Researcher: The target is a FeoA family protein from Eubacteriales, and the binder is an antibody Fv.

Target sequence: MTLDSVKRGQRVKILSIPDDMIRTQAIRFGIAEGAVVTCREIVPAGPVVISLHNQEIAIGRKLAKNIMVEAVVSSPEKALPDKIE

Starting design: VH: EVQLVESGPALVKPTQTLTLTCSFSGFSLSSPGIALSWIRQPPGKALEWLALIMDLPRRDYITYSSSLKTRLTISKDTSKSQVVLTMTNMDPVDTATYYCARVRLDDDGAPTGFDLWGRGTLVTVSS VL: QPVLTQPPSASGTPGQRVTISCSGSSSNFENLYISWYQQVPGTAPKLLIYGNNKRPSGVPDRFSGSKSATSASLAISGLQSEDEADYYCAASDAFIVSDTVFGGGTKLTVL

In silico complex, binder last:
Amino acid sequence: MTLDSVKRGQRVKILSIPDDMIRTQAIRFGIAEGAVVTCREIVPAGPVVISLHNQEIAIGRKLAKNIMVEAVVSSPEKALPDKIE
Amino acid sequence: EVQLVESGPALVKPTQTLTLTCSFSGFSLSSPGIALSWIRQPPGKALEWLALIMDLPRRDYITYSSSLKTRLTISKDTSKSQVVLTMTNMDPVDTATYYCARVRLDDDGAPTGFDLWGRGTLVTVSS
Amino acid sequence: QPVLTQPPSASGTPGQRVTISCSGSSSNFENLYISWYQQVPGTAPKLLIYGNNKRPSGVPDRFSGSKSATSASLAISGLQSEDEADYYCAASDAFIVSDTVFGGGTKLTVL
């Protein structure tokens, strides 16, 4: 999936940035293959705000749609129910 | 009418903190496709960008000039239609006209230019 | 951030076409949005061109912008005496909301 399709709060790992010019641009801000980022805000027809290395970066959709990502897999763990009897 | 108006002290002493207010009318910062910046111009010199604030649904997005970021704070008060810039430790070299300007974003959220400017306010830092 | 270089001055006579250049480091210039501003002395800047080559409503079509991989140009055709002003280019990243940088300005004299 692409970075512009992530949801608020989702952690994703950067898989690839196929376009060389876009990759060069992204690397300047630490957005490289293997990096893990968190989506802090996503605006329809507007920027995607990610958190990386304790910095927030607002990324335009032109860049975000060309960055391939995968969800960071959480270990399934049994959770306590919302209420306790 | 759509406009921006800067206000603040005309004179500050060295080491003081400058507080500038941009009052805007005729548009909302929460409208899609816009942000607001501060820009200054020393007398007879070039324009210098200082900061940007963007109003997002659940947070503000803020950037500062890398050379000045330790001295700058930008915030907004949407109930008053105002954006505020503070600049600490003022020095005579900070004497300039300070402008508030509206940023036009493209459909992907990237800045394309400053499409509305206030008239500016001259701030003189005494010696 | 790249340094934007403009000639410090330019001149022309009424009716001529003049161009004002804006150049920066070649490694990042292709990824920038360039905008152009006119500043009459004692007044605030006015937007002439945004997003490299777009003209806002109310700006005459004799003002045009263009951009290559390493430079940008503002062209003024049909030069008029009221075009005598300072002209600034500015650059913003076209992909990431970050710093904006201004060129040093060009003083245009209409002879």
């Amino acid at each position: 999936m692409t970075l512009d399709s992530v949801k608020r709060g989702q952690r994703v790992k950067i898989l690839s940035i196929p376009d060389d010019m876009i990759r060069t641009q992204a690397i300047r801000f630490g957005i490289a293959e293997g990096a893990v980022v968190t989506c802090r805000e996503i605006v329809p027809a507007g920027p995607v705000v990610i958190s990386l290395h304790n910095q927030e970066i607002a990324i335009g959709r032109k860049l975000a749609k060309n960055i391939m990502v995968e969800a960071v897999v959480s270990s399934p763990e049994k959770a306590l129910p919302d209420k306790i009897e | 009418e759509v406009q921006l108006v800067e206000s603040g002290p005309a004179l500050v002493k060295p080491t003081q903190t400058l507080t500038l207010t941009c009052s805007f009318s005729g548009f909302s910062l929460s409208s899609p496709g816009i942000a607001l910046s501060w820009i200054r111009q020393p007398p007879g010199k070039a324009l210098e960008w200082l900061a940007l604030i963007m109003d997002l649904p659940r947070r503000d997005y803020i950037t500062y000039s890398s050379s000045l970021k330790t001295r700058l704070t930008i915030s907004k008060d949407t109930s008053k239609s105002q954006v505020v810039l503070t600049m600490t430790n003022m020095d005579p070299v900070d004497t300039a006209t300070y402008y508030c300007a509206r940023v036009r974003l493209d459909d992907d959220g990237a800045p394309t230019g400053f499409d509305l400017w206030g008239r500016g306010t001259l701030v003189t830092v005494s010696s | 951030q790249p340094v934007l270089t403009q000639p410090p001055s330019a001149s022309g006579t009424p009716g001529q076409r003049v161009t004002i250049s804006c150049s920066g480091s070649s490694s990042n210039f292709e990824n920038l949005y360039i905008s152009w501003y006119q500043q009459v002395p004692g007044t605030a800047p006015k937007l002439l061109i945004y997003g490299n080559n777009k003209r806002p409503s109310g700006v005459p079509d004799r003002f045009s912008g263009s951009k290559s991989a390493t430079s940008a140009s503002l062209a003024i055709s049909g030069l008029q005496s009221e075009d005598e002003a300072d002209y600034y280019c500015a650059a913003s990243d076209a992909f990431i909301v970050s710093d904006t940088v201004f060129g040093g300005g060009t003083k245009l004299t209409v002879l």

Where is the site?

Modeller: It spans helices, strands and loops, mixing nonpolar target residues such as F29, P47 and L63 with charged ones such as E41 and K62. Every structure and outcome here reflects a computed view of the interface, not a measurement. HC and LC mark the binder's heavy and light chains, and residues without a prefix are the target's. Numbering is sequential along each chain.

Researcher: What does HC M54L/LC E30G do?

Modeller: It is expected to enhance affinity and becomes the running best. HC M54 rests against P47, which the leucine only grazes, and the glycine gives up LC E30's contact with M21. HC Y61 gains packing on E56, but these contacts do not clearly explain the improvement.

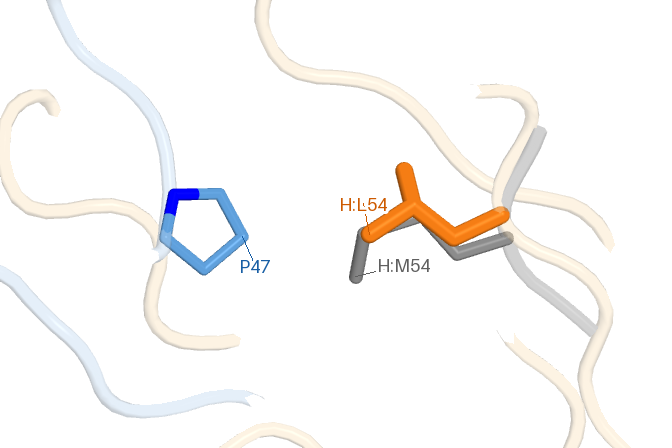
HC M54L beside target P47, with the old side chain gray, the new one orange and the target blue. Each close-up shows one of several predicted models, with close polar atoms joined by dashes; the text counts only contacts that most of the models share.

Researcher: Building on that, what about HC G109N/LC D93I?

Modeller: The pair is predicted to bind far worse. The asparagine presses against G46 and P47, which glycine only brushes. The isoleucine trades LC D93's salt bridge with R28 for contact with F29, and hydrogen bonds to E41 and K62 disappear elsewhere. Either crowding or the lost charge pair could be responsible.

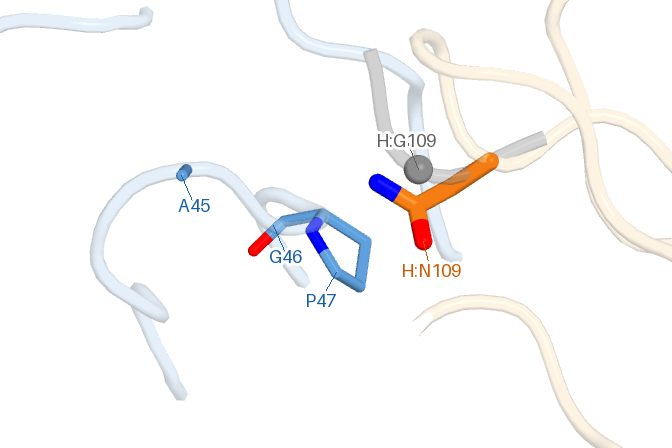
HC G109N with target A45, G46 and P47.

Researcher: And HC R58K/LC D93Y?

Modeller: By the score, it is far inferior to the running best. Lysine stays against the like-charged R8 but lacks HC R58's backbone hydrogen bond to E41. Tyrosine, like isoleucine, reaches F29 and forfeits the R28 salt bridge. That shared loss suggests the bridge matters, though neither trial isolates it.

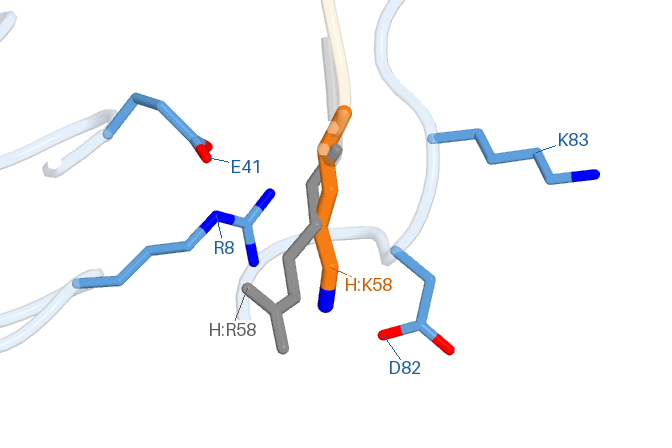
HC R58K with target R8, E41, D82 and K83.

Researcher: How does HC D108E/LC N28F fare?

Modeller: It is expected to reduce affinity. Glutamate keeps HC D108's contacts with R61 and K62, adding a hydrogen bond to the K62 backbone and a salt bridge with K65. Phenylalanine exchanges LC N28's hydrogen bond to Q25 for packing against T24 and R28. Losses elsewhere, including contacts with V43 and V49, may outweigh the gains.

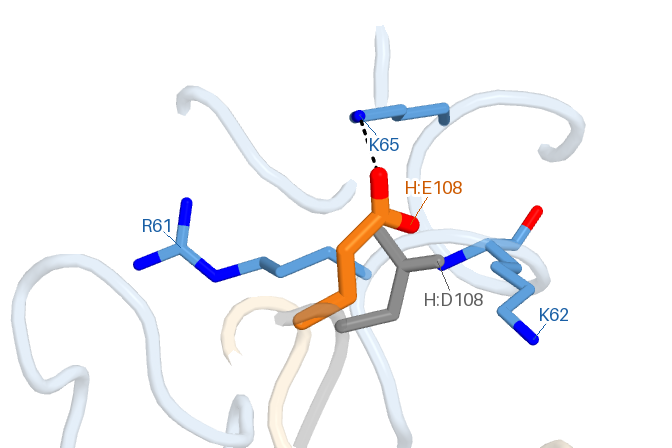
HC D108E with target R61, K62 and K65.

Researcher: What happens with HC D108R/LC N31Y?

Modeller: This design is predicted to bind much worse. Arginine preserves the backbone hydrogen bond with R61 but puts a positive charge beside K62, which is plausibly repulsive. Tyrosine keeps LC N31's contact with Q25 and adds M21, while the second HC loop loses contacts with E41, V43 and V49.

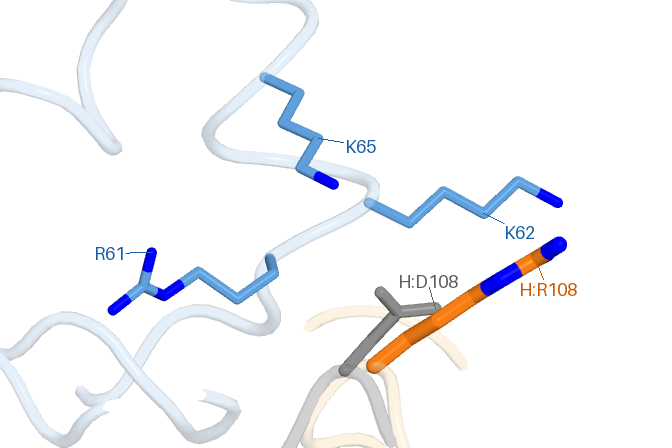
HC D108R with target R61, K62 and K65.

Researcher: What about HC R59P/LC F95S?

Modeller: It is expected to reduce affinity sharply. Proline touches R40 but removes HC R59's salt bridge with E56. LC F95 lies against Q25, K62 and L63, whereas serine retains only L63 and the backbone hydrogen bond with G60. Losing the ring probably leaves this helical surface poorly covered, though proline may also strain its loop.

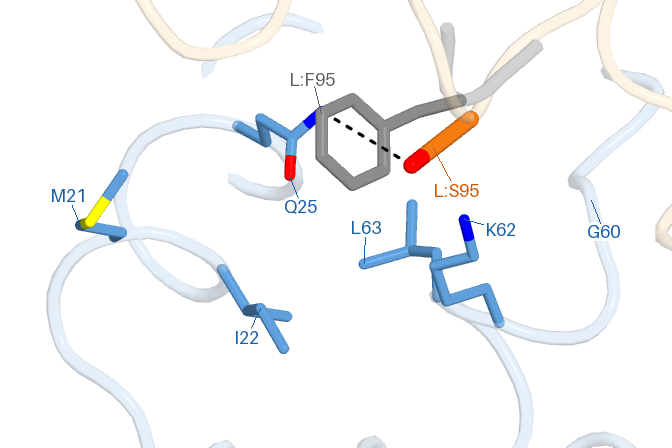
LC F95S with target residues including Q25, G60, K62 and L63.

Researcher: And HC G109R/LC F95E?

Modeller: That pair is far inferior by the score. The prediction finds no reliable placement for the binder, so the new contacts are unknown. Arginine may be too large for the glycine's place by G46 and P47, and glutamate may be ill suited to replacing a nonpolar ring beside L63.

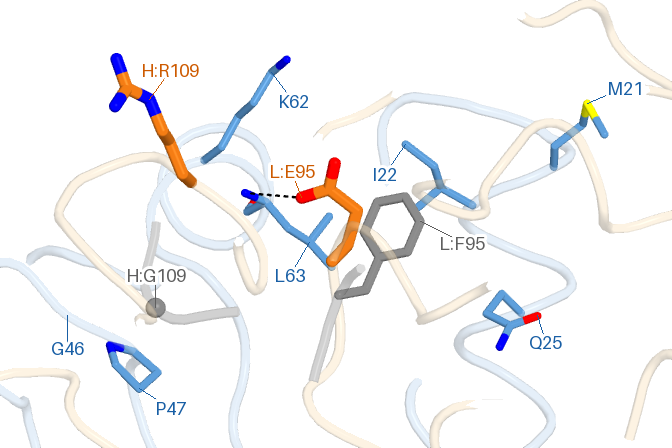
HC G109R/LC F95E with target residues including G46, P47, K62 and L63.

Researcher: What comes of HC R59L/LC A94E?

Modeller: It is predicted to bind better, and both mutations join the running best. HC R59 pairs with E56 but sits near the positive R40. Leucine sheds both interactions and nestles against R40, E41 and V49. The glutamate replaces LC A94's backbone hydrogen bond to K62 with a salt bridge, and HC R58 gains one with E41. Better charge matching is a likely reason, but either mutation could supply it.

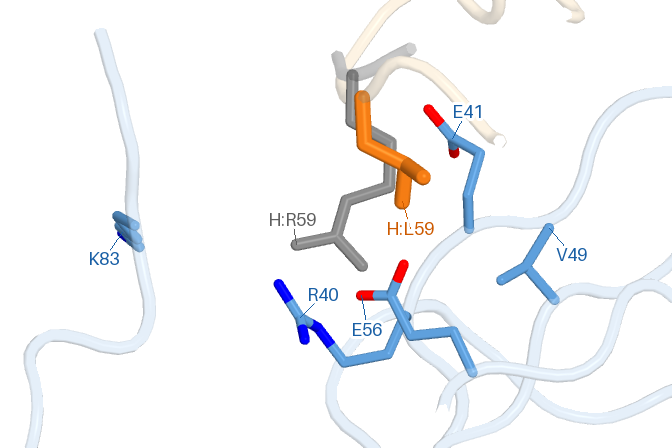
HC R59L with target R40, E41, V49, E56 and K83.

Researcher: What does LC F95Y do on that background?

Modeller: Predicted affinity is about unchanged, so the mutation is not kept. Tyrosine loses Q25 but preserves the contacts with I22, K62 and L63 and the backbone bond with G60. Either aromatic ring seems to serve.

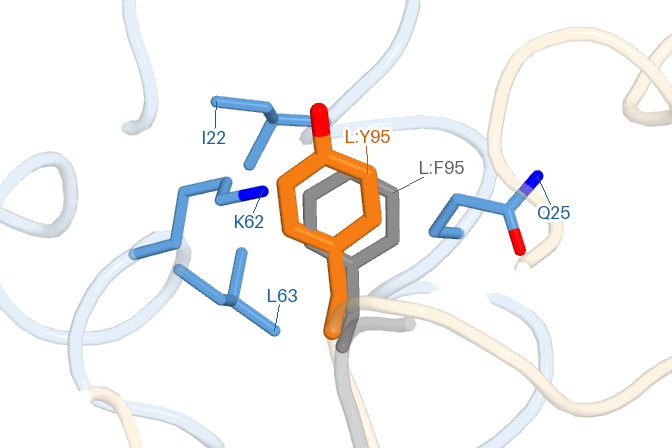
LC F95Y with target I22, Q25, K62 and L63.

Researcher: How about HC D108Y/G109L?

Modeller: Together they are expected to reduce affinity greatly. Tyrosine makes no lasting contact, abandoning HC D108's hold on R61 and K62. Leucine meets G60, whereas glycine skims A45, G46 and P47. LC Y33 also loses its hydrogen bond to K62. The loop probably cannot take this bulk in its original position.

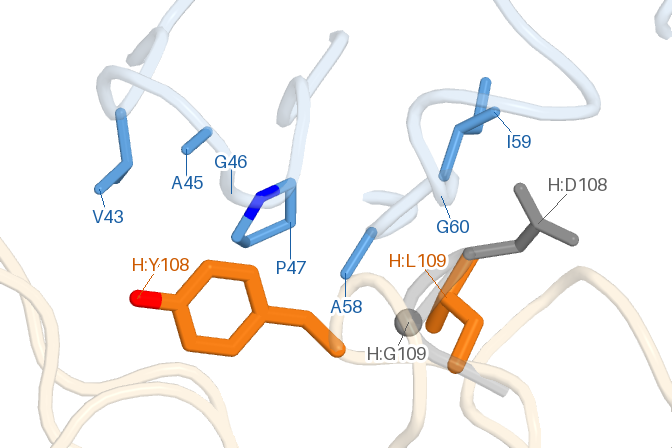
HC D108Y/G109L, with the old binder overlaid on the new pose, near target A45, G46, P47 and G60.

Researcher: And HC A110V?

Modeller: This one is superior by the score and enters the running best. Alanine has no stable target contact, while valine just reaches G60. HC Y61 gains contact with V49 and a hydrogen bond to the E56 backbone, although LC Y33 loses its bond to K62. With so little direct contact, valine may help by adjusting how neighbouring loops sit.

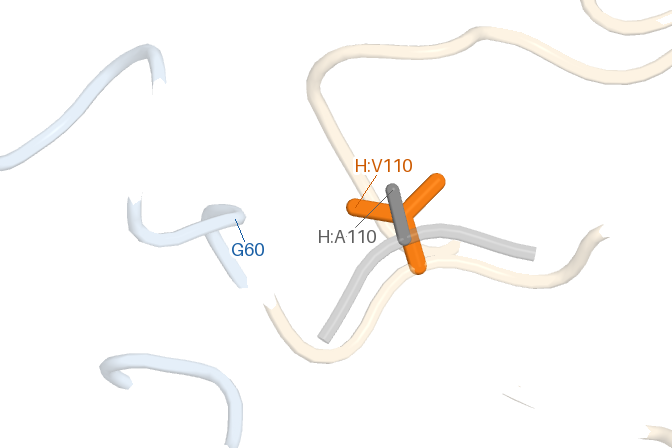
HC A110V beside target G60.

Researcher: What about HC V110Y at the same position?

Modeller: Tyrosine there is predicted to bind far worse. It goes beyond valine's light touch, lying against G60 and K62 and hydrogen bonding to the backbones of K62 and L63. However, HC Y61 loses its bond to E56, and LC F95 loses contact with K62. The large ring seems to make its contacts at its neighbours' expense.

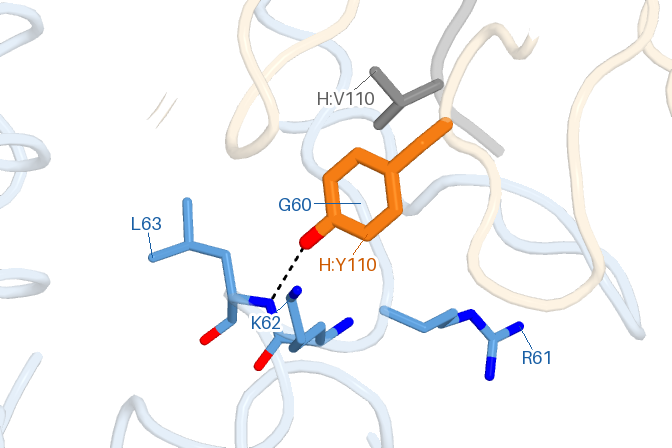
HC V110Y with target G60, R61, K62 and L63.

Researcher: What does LC N28Y change?

Modeller: By the score it is about level with the running best, which stands. A hydrogen bond to Q25 gives way to packing against R28, apparently an even exchange. An aromatic side chain is therefore tolerated here, which cautions against blaming the earlier LC N28F alone.

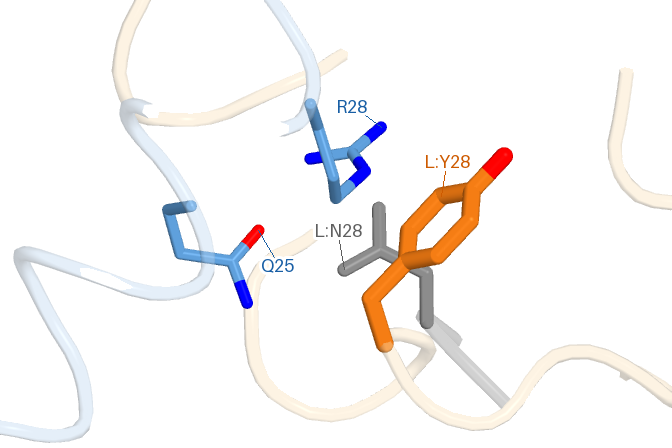
LC N28Y with target Q25 and R28.

Researcher: And HC P57L/T112S?

Modeller: The pair is expected to leave affinity much the same and is not carried forward. Leucine keeps proline's contact with V43 and adds a backbone hydrogen bond to K83. Neither threonine nor serine engages the target steadily. HC L56 gains P47, but lost contacts with E41 and Q25 may offset the additions.

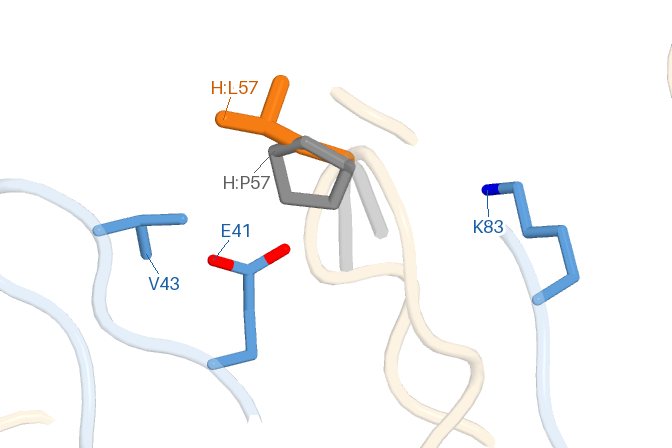
HC P57L with target E41, V43 and K83.

Researcher: How does HC D55P/P57L compare?

Modeller: It is predicted to bind about equally well, so the running best stays. Replacing HC D55 removes both a salt bridge with K83 and a like-charge approach to E85, which may cancel out. Here the leucine trades contact with V43 for a backbone hydrogen bond to E41.

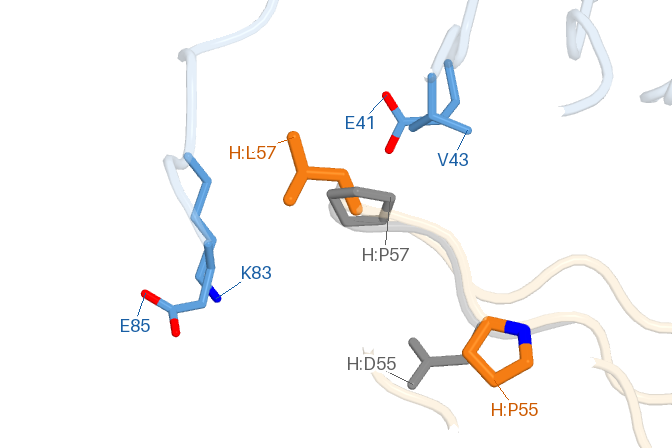
HC D55P/P57L with target E41, V43, K83 and E85.

Researcher: Which design is best overall?

Modeller: The one carrying HC M54L/R59L/A110V and LC E30G/A94E. It is predicted to bind far better than the start, with a confidently modelled interface.

Final design: VH: EVQLVESGPALVKPTQTLTLTCSFSGFSLSSPGIALSWIRQPPGKALEWLALILDLPRLDYITYSSSLKTRLTISKDTSKSQVVLTMTNMDPVDTATYYCARVRLDDDGVPTGFDLWGRGTLVTVSS VL: QPVLTQPPSASGTPGQRVTISCSGSSSNFGNLYISWYQQVPGTAPKLLIYGNNKRPSGVPDRFSGSKSATSASLAISGLQSEDEADYYCAASDEFIVSDTVFGGGTKLTVL

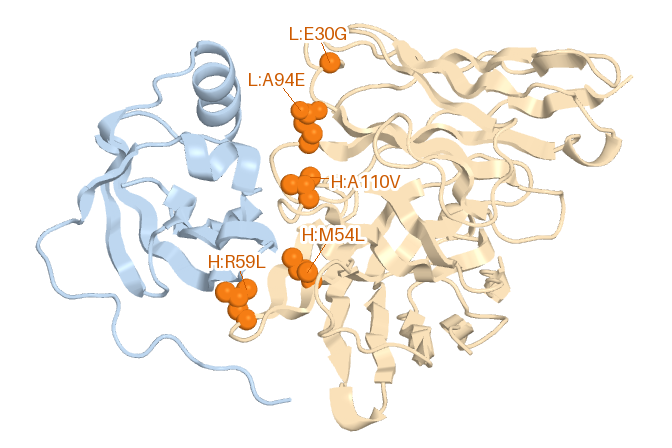
The final complex, with the target pale blue, the binder pale orange and the mutated side chains as orange spheres.

Researcher: What does this target want from a binder?

Modeller: The predictions favor an aromatic ring at LC 95 against K62 and L63, with nonpolar LC I96 on F29 and I59. Backbone hydrogen bonds tie LC V97, LC F95 and HC D108 to A58, G60 and R61 respectively, while HC Y61 covers V49 and the strand from E56 to A58.

Around that core, they favor acidic side chains facing basic target residues: LC D93 at R28, LC E94 at K62, and aspartate specifically at HC 108. Leucine suits HC 59 beside R40, glycine suits HC 109, and valine is preferred to alanine or tyrosine at HC 110.

They argue against bulk at HC 109, a large ring at HC 110, positive charge beside K62, and a small or charged residue at LC 95. Most of these preferences come from paired mutations, so the size preference at HC 110 is the most directly supported.